User: My target is a bacterial addiction module antidote protein, or possibly one domain of it: MKTTRTNKTTKVHRTHQEATVESFRRDPKFAAAYLNAVLEDGGRAELMTALRYVTEAFGGVSAVAQKTGLNTTTLYRTLSPRGNPELKSFMDIMKAVGMRILVEPTPARR

My starting nanobody is: EVQLVESGGGLVQPGGSLTLSCAASGFSISGYYMAWYRQAPGKKRELVAGIYKRGSTYYADSVKGRFTISRDNAKNSVYLQMNSLRAEDTAVYYCAAAYFDEGGPDGVLEYWGQGTLVTVSS

Folding the sequences together gives this model.
Amino acid sequence: MKTTRTNKTTKVHRTHQEATVESFRRDPKFAAAYLNAVLEDGGRAELMTALRYVTEAFGGVSAVAQKTGLNTTTLYRTLSPRGNPELKSFMDIMKAVGMRILVEPTPARR
Amino acid sequence: EVQLVESGGGLVQPGGSLTLSCAASGFSISGYYMAWYRQAPGKKRELVAGIYKRGSTYYADSVKGRFTISRDNAKNSVYLQMNSLRAEDTAVYYCAAAYFDEGGPDGVLEYWGQGTLVTVSS
Repeated sequence: MKTTRTNKTTKVHRTHQEATVESFRRDPKFAAAYLNAVLEDGGRAELMTALRYVTEAFGGVSAVAQKTGLNTTTLYRTLSPRGNPELKSFMDIMKAVGMRILVEPTPARR
Repeated sequence: EVQLVESGGGLVQPGGSLTLSCAASGFSISGYYMAWYRQAPGKKRELVAGIYKRGSTYYADSVKGRFTISRDNAKNSVYLQMNSLRAEDTAVYYCAAAYFDEGGPDGVLEYWGQGTLVTVSS
């Protein structure tokens, strides 16, 4: 009789972040798609976390801090789930990581 | 006990199709971001596709148009339909669930399945 393998789920470690950042580093269009999905369906915490991953993929916190004029400590706080930057800071960070925001009307229902 | 169980992997010819399933138990997926990752031998694990709790999806450019992620909260399951498979899609595929907890160390709690092997062989 074959032994049925019990699948156990590993709780809490940083594999999600590591794999996501590496994927974005290799595929910038994927980073943009990820950010767009978060903008459509996520909240502020998800968005700031996503932007942290993108920041780590495209230059790192130091490079983005230099481009935005934020010190690194402030940028780390901003790019946390609790971060709530002013609109200007958010837009500056997006520009620093090579992203732009485009707005489209919501599609009409038929 | 929390579990994510992947199934549906196997050997398939280039151009073929497979449907991967991920059944969750011990928690409701309805509040979770759900995703598929894959890891080829000797390579780092990479994000393939994800689906947010209200259904917004995203895909790695290498699989866009070929793979479709979906979720069925009533069945507590997530699926990955893989079409037009290529040798480069050979990997162990992992289902993952993530919750963005503002109180946590990085604000993310995650669960992983054990993986299911997909081999695309010419």

Where do they meet?

Reply: Mostly along the target's helices. The nanobody framework covers target His16, Ala19 and Phe30, CDR2 lies against Tyr34, Ala37 and Asp41, and CDR3 reaches His16, Arg44 and Glu46. Numbering is sequential along each chain, without an antibody scheme. All structures and outcomes here are computed predictions about the interface, not measurements.

User: What does Arg54Thr do in the first round?

Reply: Binder Arg54, in CDR2, forms a salt bridge and hydrogen bonds with target Asp41. Predicted binding is reduced relative to the parent, the best design so far. The variant cannot be placed reliably, but losing the charge pairing is a plausible cause.

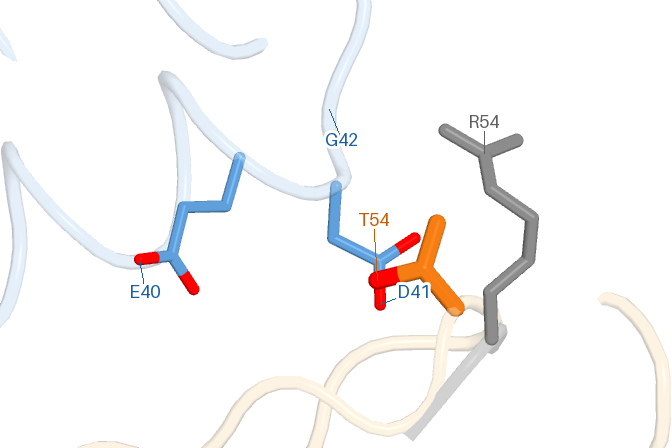
Arg54Thr laid onto the parent's pose near target Glu40, Asp41 and Gly42, with the old side chain gray, the new one orange and target residues blue. Throughout, dashed lines are the polar contacts of just the one model drawn; the text goes by what most predictions agree on, which may be fewer bonds.

User: What about Ala98Leu?

Reply: Binder Ala98, in CDR3, has no stable contact with the target. The modelled interface improves, and this variant becomes the parent. Leucine reaches target His16, probably filling space beside the ring that alanine leaves empty.

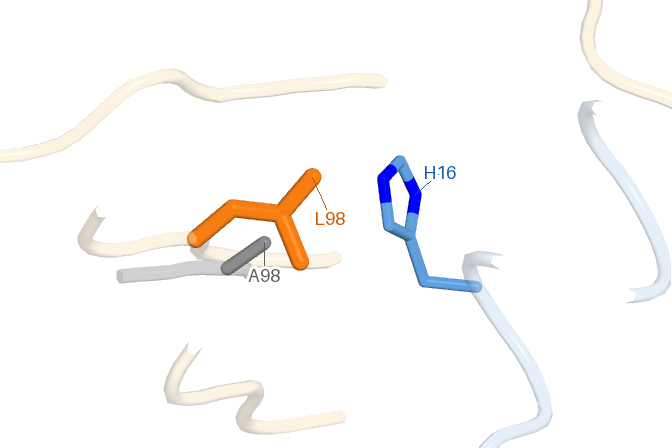
Ala98Leu beside target His16.

User: And Tyr58Ile?

Reply: This CDR2 tyrosine rests against target Phe30, Ala33, Tyr34 and Ala37. The substitution is predicted to be neutral, so the parent stays. Isoleucine keeps only the contacts with the aromatic residues, which suggests that the tyrosine ring is dispensable.

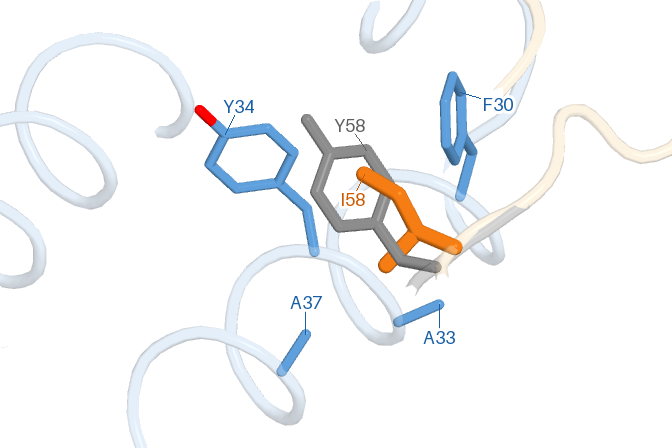
Tyr58Ile with target Phe30, Ala33, Tyr34 and Ala37.

User: How does Leu98Lys fare?

Reply: The parent's Leu98 leans on target His16. Lysine is predicted to be deleterious, and leucine stays. Lysine still touches His16 and adds a hydrogen bond to target Tyr53, while binder Tyr37 loses its bond to His16. The new bond may not repay the cost of partly burying a charge.

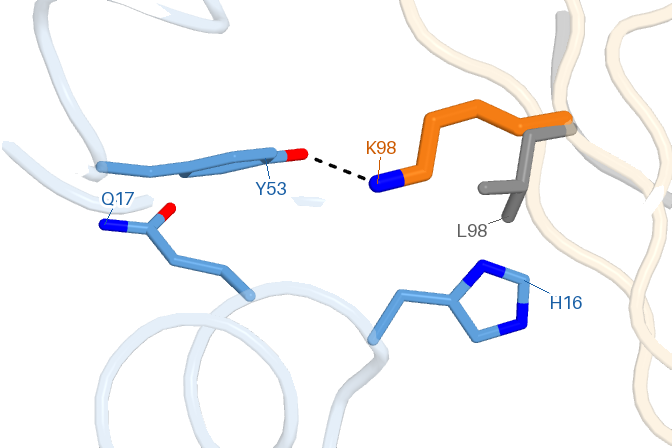
Leu98Lys with target His16, Gln17 and Tyr53.

User: What if Leu98Ser and Glu102Asp come together?

Reply: In CDR3, Leu98 touches target His16, while Glu102 pairs with target Arg44 and lies against Pro81. Predicted binding is greatly reduced, so neither is kept. No reliable pose emerges. Both side chains become shorter and may fall short of their partners, but their effects cannot be separated.

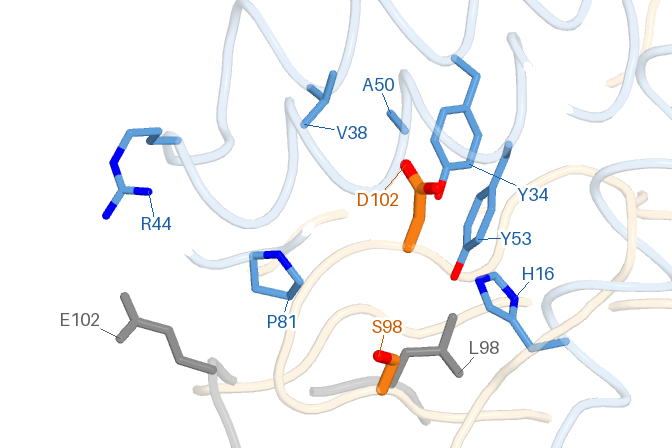
Leu98Ser and Glu102Asp laid onto the parent's pose, with target residues including His16, Arg44 and Pro81.

User: What about Gly103Asn with Gly107Met?

Reply: Both are in CDR3, where Gly103 has no lasting contact and Gly107 only grazes target Pro81. The pair is predicted to be beneficial and is carried forward. The new residues make no firmer contact themselves. Elsewhere, binder Phe100, Asp106 and Val108 gain contacts with target Ala45, Ser80 and His16 respectively, while binder Tyr37 loses its bond to His16. Replacing flexible glycines may settle the loop, though neither substitution can be credited alone.

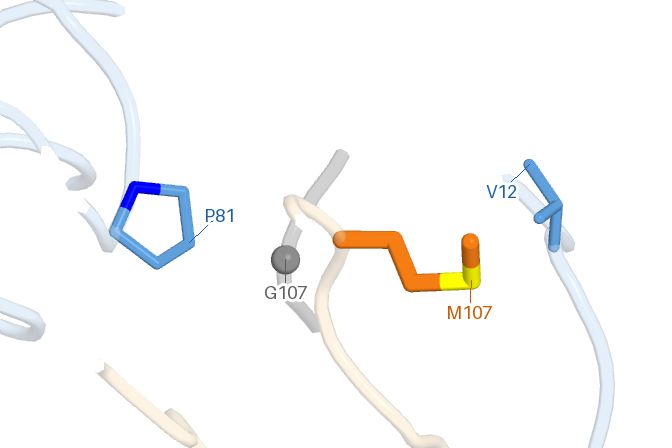
Gly107Met with target Val12 and Pro81.

User: What happens with Glu110Tyr?

Reply: Binder Glu110, in CDR3, touches target His13 and hydrogen-bonds to the backbone and side chain of His16. The modelled interface deteriorates, so glutamate stays. Tyrosine still meets both histidines and bonds to target Tyr53, but gives up glutamate's hydrogen bonds to His16, which probably matter more.

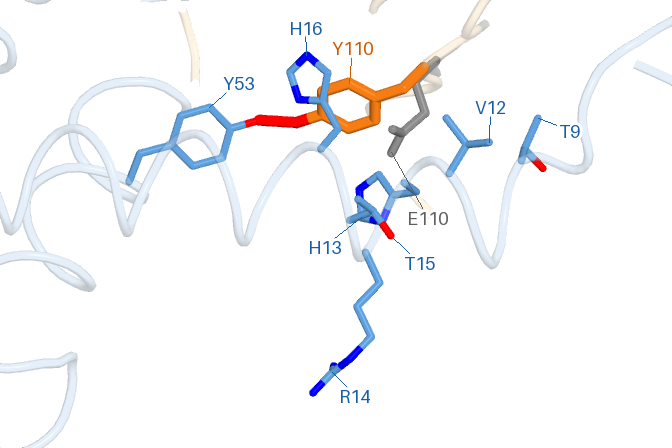
Glu110Tyr with target residues including His13, His16 and Tyr53.

User: And Leu98Ile?

Reply: Binder Leu98 still sits against target His16. Its isomer is predicted to be harmful and is dropped. Isoleucine also touches His16, but binder Val108 loses its contact there and Glu110 loses a hydrogen bond. Branching closer to the backbone may disturb how the loop fits around the histidine.

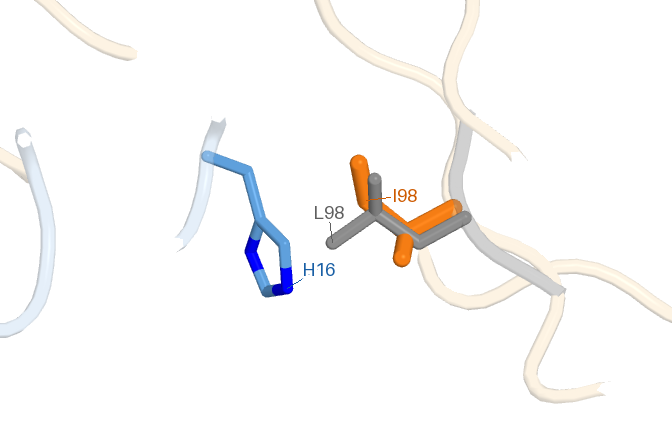
Leu98Ile beside target His16.

User: What does Tyr58Ala do?

Reply: In this parent, Tyr58 contacts target Phe30, Tyr34 and Ala37. Predicted binding is greatly improved, making this the new parent. Alanine nestles against target Phe30, Ala33 and Tyr34. Binder Tyr52 now reaches target Glu46, binder Lys53 forms a salt bridge to it, and a close approach of like charges between binder Asp61 and target Asp27 disappears. A small side chain probably lets CDR2 seat better against the helix.

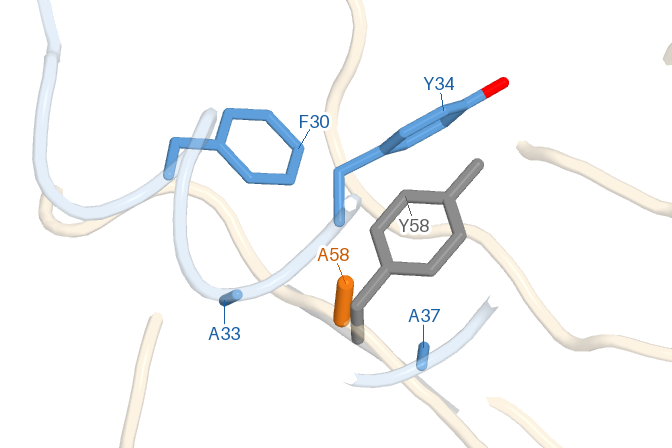
Tyr58Ala with target Phe30, Ala33, Tyr34 and Ala37.

User: How about Tyr52Thr?

Reply: Binder Tyr52, in CDR2, spans target Ala37, Val38, Asp41 and Glu46. Predicted binding is essentially unchanged, and the parent stays. Threonine keeps Ala37 and Asp41, but the pose shifts and binder Arg54 and Gly55 lose backbone bonds to Asp41. The contacts do not explain why this costs so little.

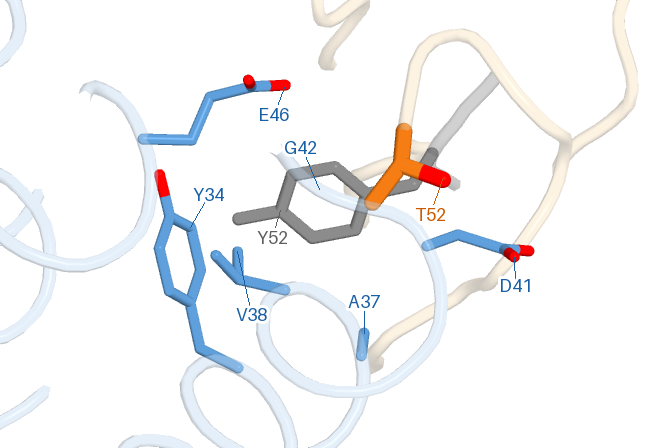
Tyr52Thr with target residues including Ala37, Val38, Asp41 and Glu46.

User: And Ala58Asn?

Reply: Binder Ala58 fits against target Phe30, Ala33 and Tyr34. Asparagine is predicted to be deleterious, so alanine remains. It keeps the aromatic contacts and trades Ala33 for Ala37. A larger, polar amide probably suits this close, mostly nonpolar patch less well than a methyl group.

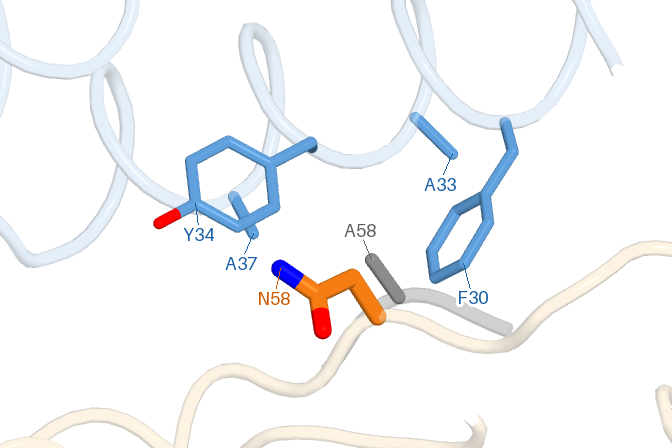
Ala58Asn with target Phe30, Ala33, Tyr34 and Ala37.

User: What comes of Ser56Thr with Tyr59Leu?

Reply: In CDR2, Ser56 touches target Ala37 and Glu40 and hydrogen-bonds to Asp41, while Tyr59 only brushes target Phe30. The pair is predicted to be harmless, but is not carried forward. Threonine retains a hydroxyl and all of serine's contacts, and leucine remains peripheral, which probably explains the tolerance.

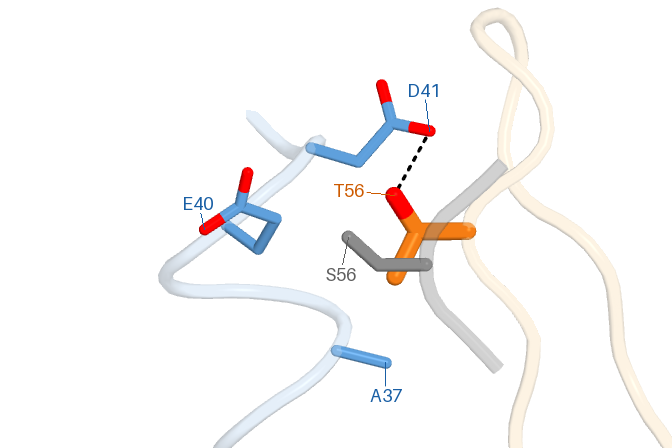
Ser56Thr with target Ala37, Glu40 and Asp41.

User: And Leu98His with Gly104Glu?

Reply: Binder Leu98 contacts target His16, and Gly104, also in CDR3, makes a backbone hydrogen bond to target Arg82. The modelled interface deteriorates sharply, and the parent stays. Histidine keeps the His16 contact, but Glu104 has no stable partner. The pose shifts, and binder Glu102 loses its bond to Arg82 and ends up near the like charge of target Glu46. Either substitution, or both, could be displacing the loop.

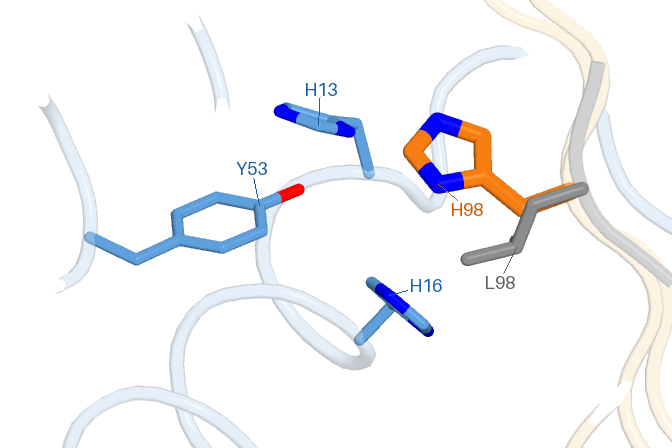
Leu98His with target His13, His16 and Tyr53.

User: What does Tyr111His do in the next round?

Reply: Binder Tyr111, at the end of CDR3, has no persistent target contact in this parent. The substitution is predicted to be neutral and is not kept. Histidine finds no partner either, so the position seems to contribute little.

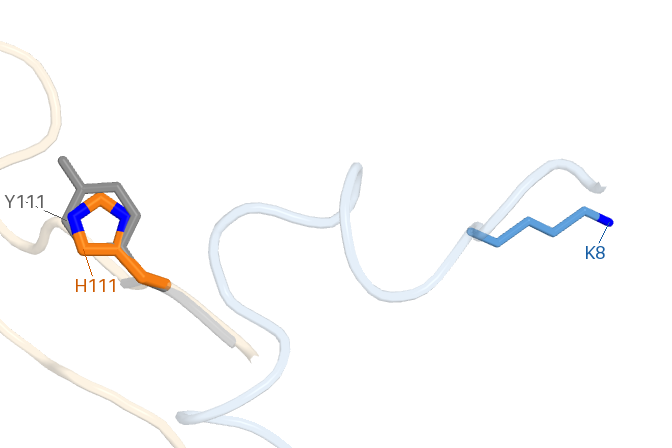
Tyr111His with target Lys8.

User: What about Glu110Asn?

Reply: Binder Glu110 hydrogen-bonds to both the backbone and ring of target His16. Predicted binding is reduced, and glutamate is retained. Asparagine only skims His16 and nearby residues, and binder Trp112 loses contact with target Thr15. As with tyrosine, the bonds to His16 vanish, suggesting that they need glutamate's carboxylate at the right reach.

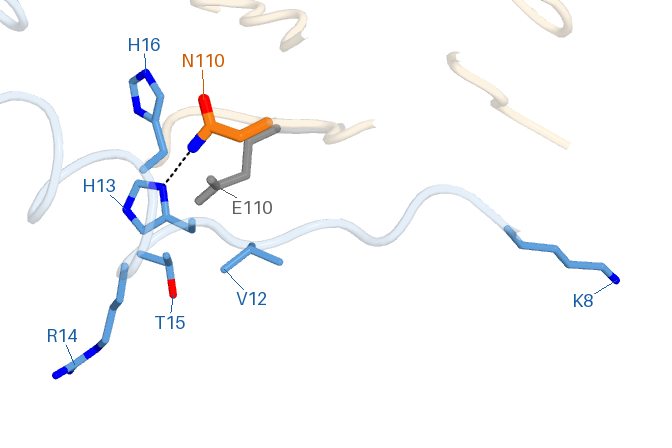
Glu110Asn with target residues including His13, Thr15 and His16.

User: How do Tyr52Arg and Ala58Asn fare together?

Reply: Binder Tyr52 covers target Ala37, Val38, Asp41 and Glu46, and binder Ala58 meets target Phe30, Ala33 and Tyr34. The combination is predicted to be strongly deleterious and is dropped. Arginine forms a salt bridge with Glu46, but asparagine misses Ala33 and binder Ser56 loses its side-chain bond to Asp41. Ala58Asn is already unfavorable alone, and arginine may add to the cost despite its complementary charge.

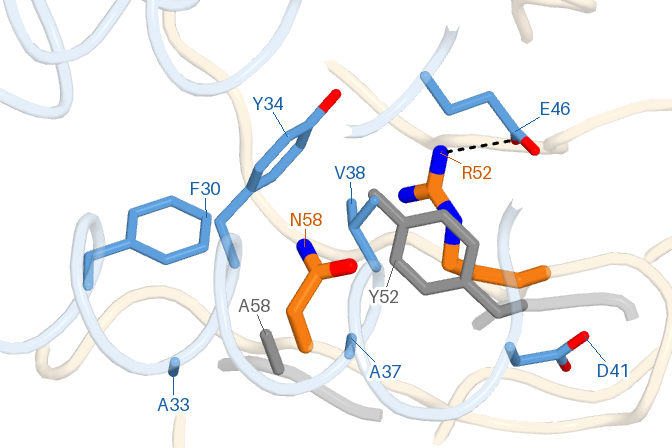
Tyr52Arg and Ala58Asn with target residues including Phe30, Tyr34, Asp41 and Glu46.

User: And Asp106Asn?

Reply: Binder Asp106, in CDR3, holds no stable target contact in this parent. Predicted binding is about unchanged, so the parent stays. Asparagine is equally unengaged, suggesting that the charge here matters little.

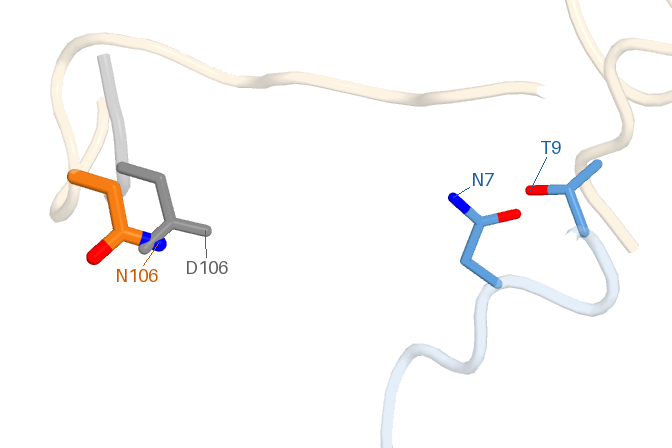
Asp106Asn with target Asn7 and Thr9.

User: Which design is best overall?

Reply: The one carrying Tyr58Ala, Ala98Leu, Gly103Asn and Gly107Met. Its predicted binding is greatly improved over the start, and its interface is modelled with confidence.

Its sequence is: EVQLVESGGGLVQPGGSLTLSCAASGFSISGYYMAWYRQAPGKKRELVAGIYKRGSTAYADSVKGRFTISRDNAKNSVYLQMNSLRAEDTAVYYCAALYFDENGPDMVLEYWGQGTLVTVSS

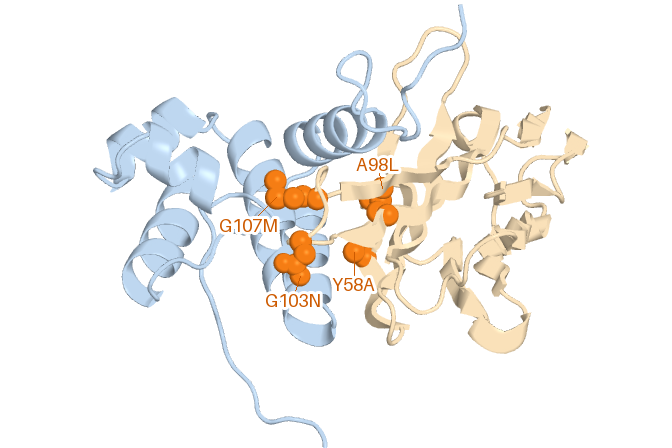
The whole final complex, with the target pale blue, the binder pale orange and the side chains that differ from the start as orange spheres.

User: What does this target want from a binder?

Reply: Around target His16, the predictions favor leucine at binder position 98 for nonpolar packing and glutamate at 110 for hydrogen bonding, alongside framework Tyr37 and Trp112. Against target Phe30, Ala33 and Tyr34, they favor a small alanine at 58.

Target Asp41 takes hydrogen bonds from the CDR2 backbone and a hydroxyl at 56, with arginine preferred to threonine at 54. Binder Lys53 and Glu102 offer opposite charges to target Glu46 and Arg44, though neither is tested alone. In CDR3, Asn103 and Met107 are favored as a pair over glycines, while positions 106 and 111 tolerate the substitutions tried.

The predictions argue against larger or polar side chains at 58, against alanine, lysine or isoleucine at 98, and against giving up the carboxylate at 110. They also warn against counting on an added hydrogen bond or salt bridge when it comes at the expense of existing bonds to target His16 or Asp41.